# Side-chain choices in a minibinder for a lupin Bet v I family protein

The target was a Bet v I/Major latex protein domain-containing protein from Lupinus.

Target sequence: MPIRGKLEGGFEAKSSADKFWGALRSWYTFFPKAFPNVYKAVEVVEGDGKAVGSVFRVSISEDSPFAKSVREKIVAVDDAKRTLILDVAGIDENVFHIYKKYVLHVSVTPKGDGSVVKIAVEYENPTEKDPEPIGFIDIEVQGFQDLDAYLQNK

Starting minibinder: MIEKREVIYEDEDYSIIILQREKRWNVWLVDKEDNGYWFVGRAKDEEEARRKAEKKVKEYLAEQ

All structures and effects described here were computed, not measured in experiments.

## The helix face and the paired strands

The first candidate put tyrosine in place of the binder's Trp28, and the predicted call was enhanced binding. From the third strand, tryptophan had rested against the target's helical Ile137, Asp138 and Val141. Tyrosine touched only Asp138 but hydrogen-bonded to it, so a hydroxyl may have suited this acidic spot better than a broad ring. This became the working design.

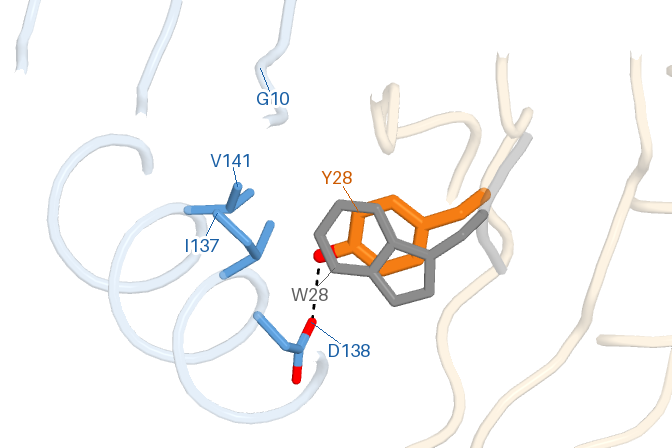
Tyrosine in place of Trp28 near target Ile137, Asp138 and Val141, with the old side chain gray, the new one orange and target residues blue. These views use one predicted model apiece and draw its polar contacts as dashes; the description keeps to bonds found in a majority of the models.

With asparagine in place of Arg24, arginine in place of Asp34 and serine in place of Trp38, recognition was expected to deteriorate sharply. Arg24 had hydrogen-bonded to target Gln142, Asp34 had sat near the similarly charged target Glu8, and Trp38 had covered target Gly10 and Lys118. No reliable complex emerged, and the blame could not be apportioned.

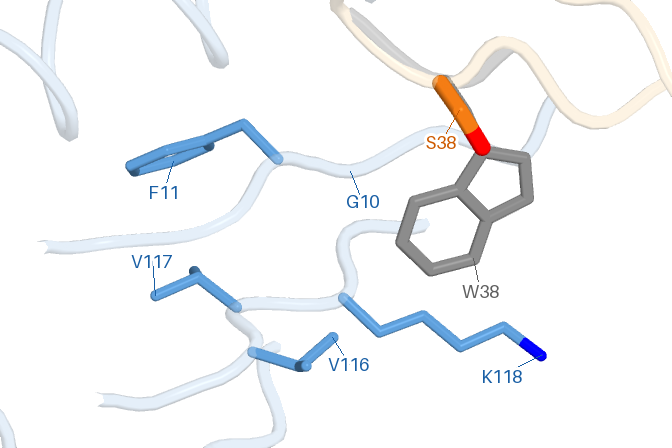
Serine in place of Trp38, overlaid on the earlier pose near target Gly10, Val116 and Lys118.

The mutant with tryptophan in place of Phe39 was classed as strongly reducing predicted affinity. On the binder's fourth strand, phenylalanine had paired its backbone with target Gly10 and nestled against target Phe11, Val141 and Gln145. The variant could not be placed with confidence, so no new contacts explained the loss.

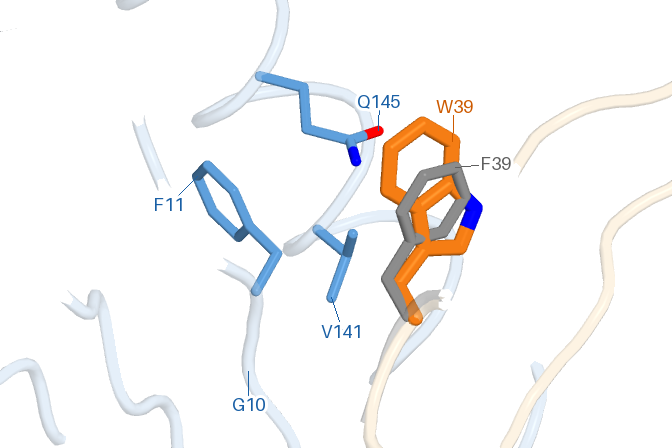
Tryptophan in place of Phe39, overlaid on the earlier pose near target Phe11, Val141 and Gln145.

## The start of the target helix

Methionine in place of Arg5 strengthened modelled binding. This first-strand position gave up a salt bridge to target Glu132 for a glancing contact with target Ile134. Exposed salt bridges often contribute little, and a nonpolar neighbour may have suited the isoleucine, though so light a touch hardly explained the gain. Met5 joined Tyr28 in the working design.

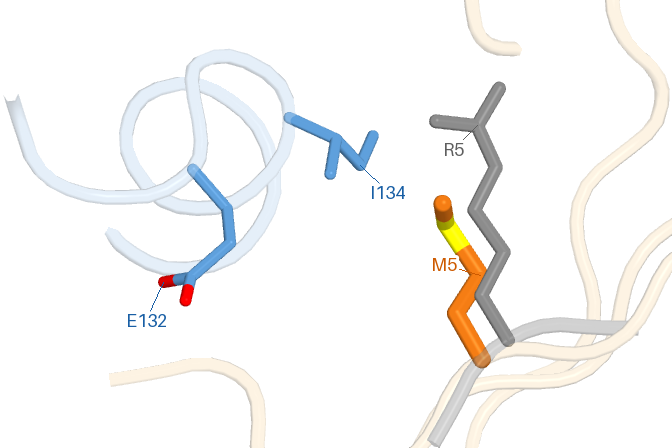
Methionine in place of Arg5, beside target Glu132 and Ile134.

## The fourth strand and its surroundings

For aspartate in place of Asn26, alanine in place of Asp34 and tyrosine in place of Gly36, the prediction was greatly reduced binding. Asn26 had hydrogen-bonded to target Asp138, whereas aspartate set a negative charge against it. That repulsion plausibly outweighed the removal of Asp34's charge near target Glu8. Tyr36 was also suspect: it gained contacts with target Glu8, Gly9 and Lys118, but binder Trp38 shifted from target Gly9 to Phe11.

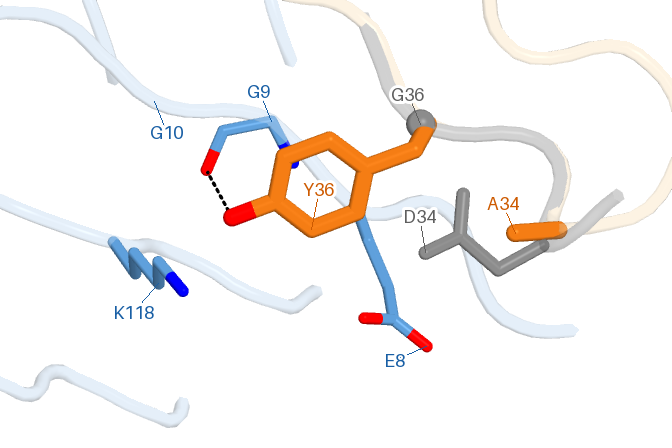
Tyrosine in place of Gly36 and alanine in place of Asp34, near target Glu8, Gly9 and Lys118.

Recognition was predicted to fall steeply with valine in place of Phe39. Valine kept the backbone bond to target Gly10 and the contact with Phe11, but no longer reached Val141 or Gln145. The position apparently needed enough bulk to span the target's strand and helix.

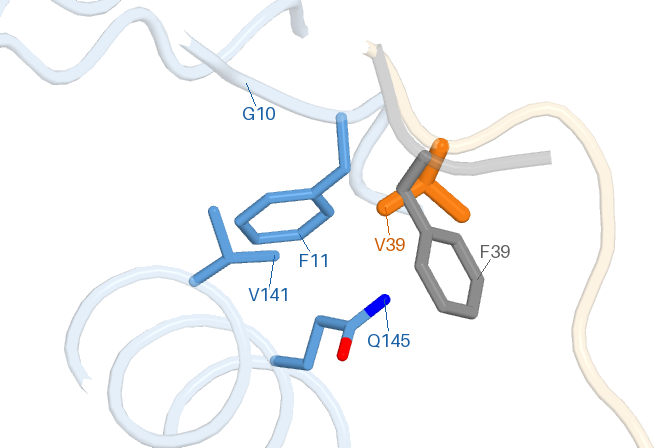
Valine in place of Phe39, with target Gly10, Phe11, Val141 and Gln145.

A candidate with alanine in place of Ile2, serine in place of Arg21 and tyrosine in place of Gly36 was computed to be strongly affinity-reducing. Alanine only grazed target Gly135, where isoleucine had packed. Serine hydrogen-bonded to target Asp138 but lost arginine's salt bridge and its packing against target Asp138 and Ile139. Tyr36 again settled on target Gly9 and Lys118, which binder Trp38 relinquished, suggesting that the rings competed for one surface. No single cause was isolated.

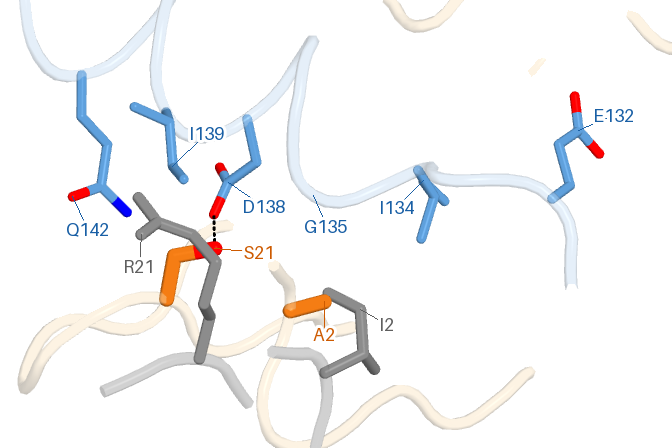
Serine in place of Arg21 and alanine in place of Ile2, near target Ile134, Gly135, Asp138 and Ile139.

Phenylalanine in place of Arg42 weakened predicted binding. The fourth-strand arginine had hydrogen-bonded to target Gln142 and Gln145, whereas phenylalanine, lacking side-chain donors, found no lasting contact. Binder Arg24 picked up a bond to Gln145, apparently without making up the difference.

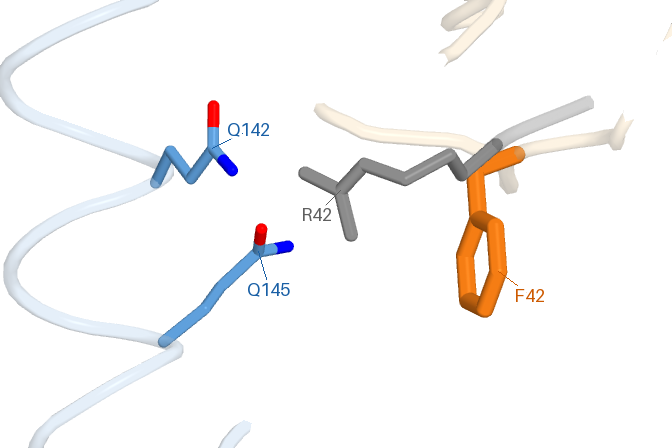
Phenylalanine in place of Arg42, near target Gln142 and Gln145.

For leucine in place of Trp38, the predicted call was much weaker binding. Tryptophan had lain across target Gly9, Gly10, Val116 and Lys118, while the leucine variant had no dependable bound arrangement. Glycines leave a strand's surface open, and a wide, flat ring probably covered it better than a branched side chain could.

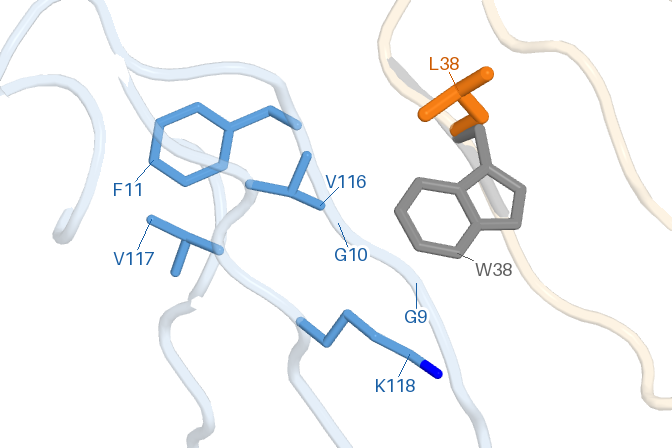
Leucine in place of Trp38, overlaid on the earlier pose near target Gly9, Gly10, Val116 and Lys118.

With leucine in place of Arg24, serine in place of Tyr37 and tryptophan in place of Phe39, recognition was expected to worsen greatly. Arg24 had only brushed target Gln142, but Tyr37 and Phe39 had both paired with the target strand while leaning on its helix. Altering both may have unsettled the pairing, although the model was too uncertain to show it.

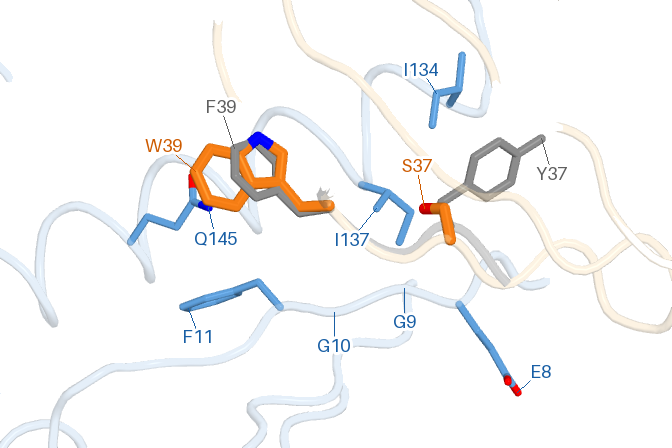
Serine in place of Tyr37 and tryptophan in place of Phe39, overlaid on the earlier pose near target Glu8, Gly10, Phe11 and Ile134.

The mutant with valine in place of Arg21, lysine in place of Asn35 and tryptophan in place of Phe39 was predicted to be affinity-enhancing. Valine retained packing against target Asp138 and Ile139, while binder Arg24 took over the salt bridge to Asp138. Where asparagine had skimmed the target, Lys35 lay against Leu7, paired its backbone with Glu8 and formed a salt bridge with Glu132. Trp39 kept phenylalanine's partners, and binder Met1 gained contacts with target Gly135 and Phe136.

Since Trp39 alone had fared badly in an earlier working design, its effect seemed to depend on the surrounding sequence. The extended strand pairing may have helped, but no mutation could be credited separately. All three entered the working design.

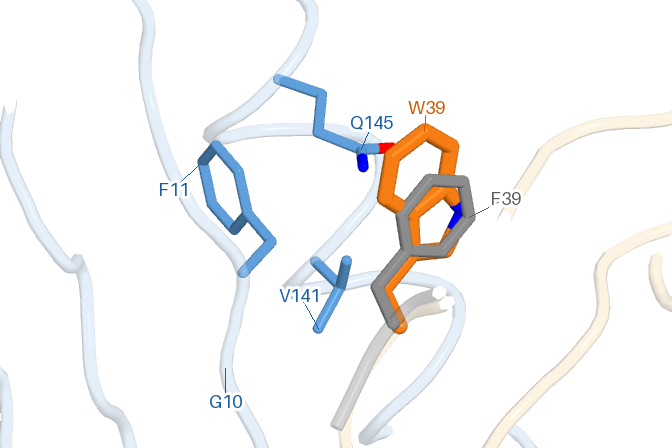
Tryptophan in place of Phe39, with target Gly10, Phe11, Val141 and Gln145.

Phenylalanine in place of Tyr37 left modelled binding essentially unchanged. Both residues made backbone hydrogen bonds to target Glu8 and Gly10 and rested on Ile134, suggesting that the hydroxyl added little. The working design kept tyrosine.

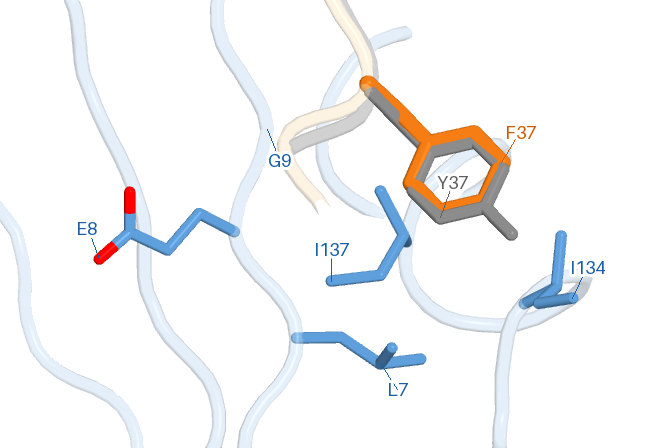
Phenylalanine in place of Tyr37, near target Glu8, Gly9 and Ile134.

Arginine in place of Val21, with leucine in place of both Trp38 and Trp39, drew a prediction of far weaker binding. No trustworthy pose remained. Arginine had been tolerated at position 21 before, so suspicion fell on the missing rings, which had covered target Gly10 and Lys118 on one side and Phe11, Val141 and Gln145 on the other. Leu38 had already been damaging alone.

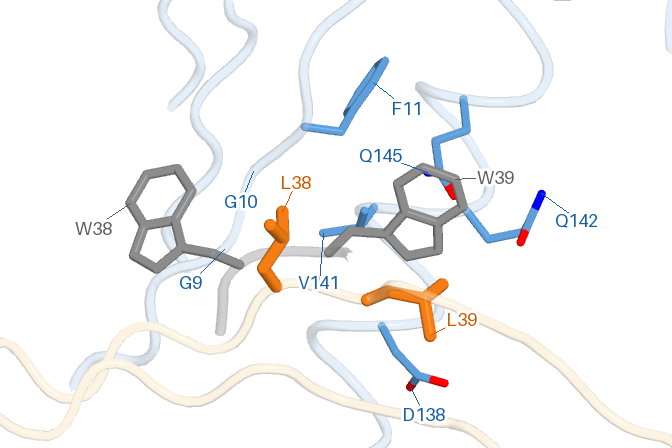
Leucine in place of both Trp38 and Trp39, near target Gly10, Phe11, Val141 and Gln145.

## Along the target helix

Given threonine in place of Ile2, arginine in place of Leu19 and tyrosine in place of Asp34, computed recognition deteriorated severely. Ile2 had contacted target Ile134 and Gly135, the second-strand Leu19 had lain against target Asp138, and Asp34 had remained near target Glu8. Polar replacements may have spoiled the close fit along the helix, but without a credible complex the cause stayed unresolved.

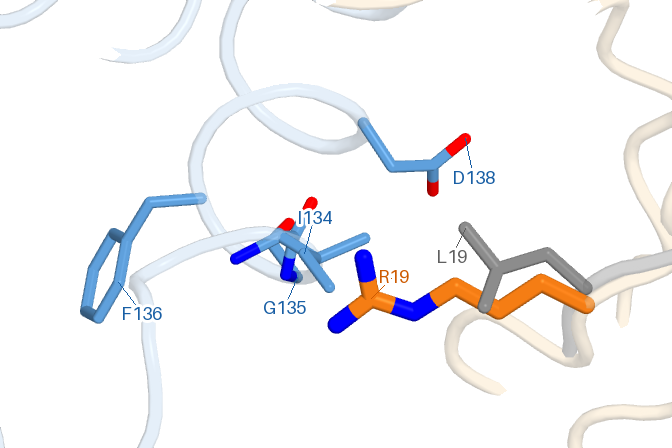
Arginine in place of Leu19, overlaid on the earlier pose near target Ile134, Gly135 and Asp138.

Methionine in place of Ile2 was classed as lowering predicted affinity. This loop position lost its hold on target Ile134 and Gly135, although binder Glu3 gained a hydrogen bond to the Gly135 backbone. Both side chains are nonpolar, so isoleucine's compact, branched shape probably mattered.

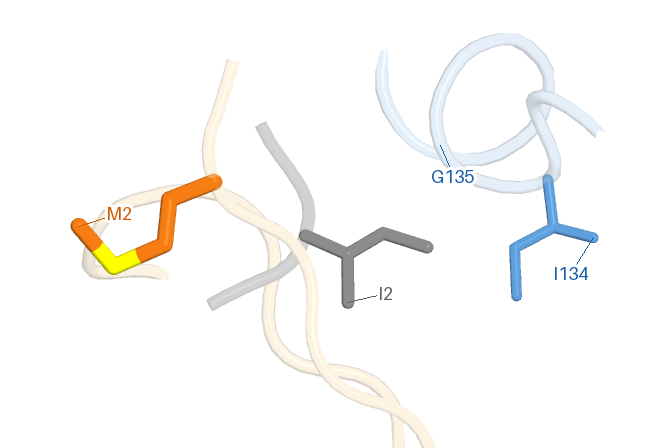
Methionine in place of Ile2, beside target Ile134 and Gly135.

Histidine in place of Arg24 greatly weakened predicted binding. From the third strand, arginine had formed a salt bridge with target Asp138 and had both hydrogen-bonded to and pressed against target Gln142. Histidine, shorter and usually neutral, offered only a hydrogen bond to Asp138. The charge may have mattered especially because binder Arg21 was already gone.

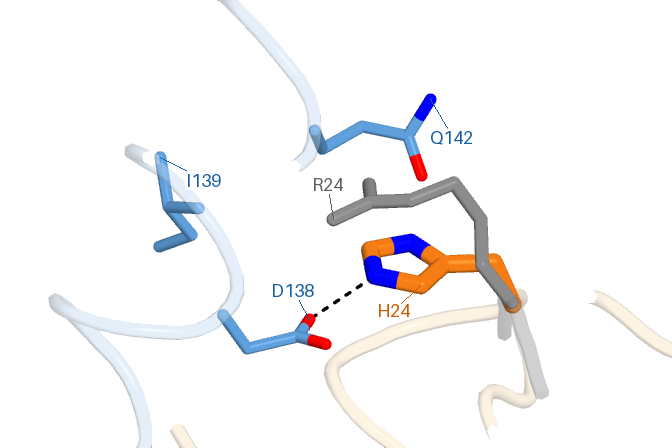
Histidine in place of Arg24, near target Asp138, Ile139 and Gln142.

## The whole interface

The best design carried Met5, Val21, Tyr28, Lys35 and Trp39, and was predicted to bind far better than the start, with a confidently modelled interface.

Final sequence: MIEKMEVIYEDEDYSIIILQVEKRWNVYLVDKEDKGYWWVGRAKDEEEARRKAEKKVKEYLAEQ

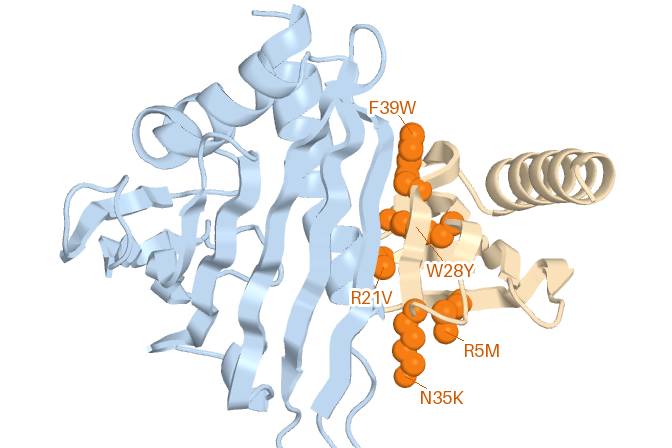
The final complex, with the target pale blue, the binder pale orange and side chains that differ from the start as orange spheres.

The predictions favored a binder strand paired with target Glu8 and Gly10 and bearing a run of aromatic residues: tyrosine or phenylalanine at 37, tryptophan at 38 and a large ring at 39. Tryptophan at 39 succeeded only in the company of Val21 and Lys35.

Along the target helix, they favored nonpolar binder residues Ile2 and Met5 near Ile134, and Leu19 and Val21 against Asp138. That aspartate was best surrounded by the binder's hydrogen-bond donors Asn26 and Tyr28 and its positive Arg24, while binder Arg42 supplied a donor for target Gln145.

They disfavored smaller aliphatic side chains at binder positions 38 and 39, methionine at 2, histidine at 24 and phenylalanine at 42. Aspartate at 26 and tyrosine at 36 also looked unpromising, though each was tried only alongside other mutations.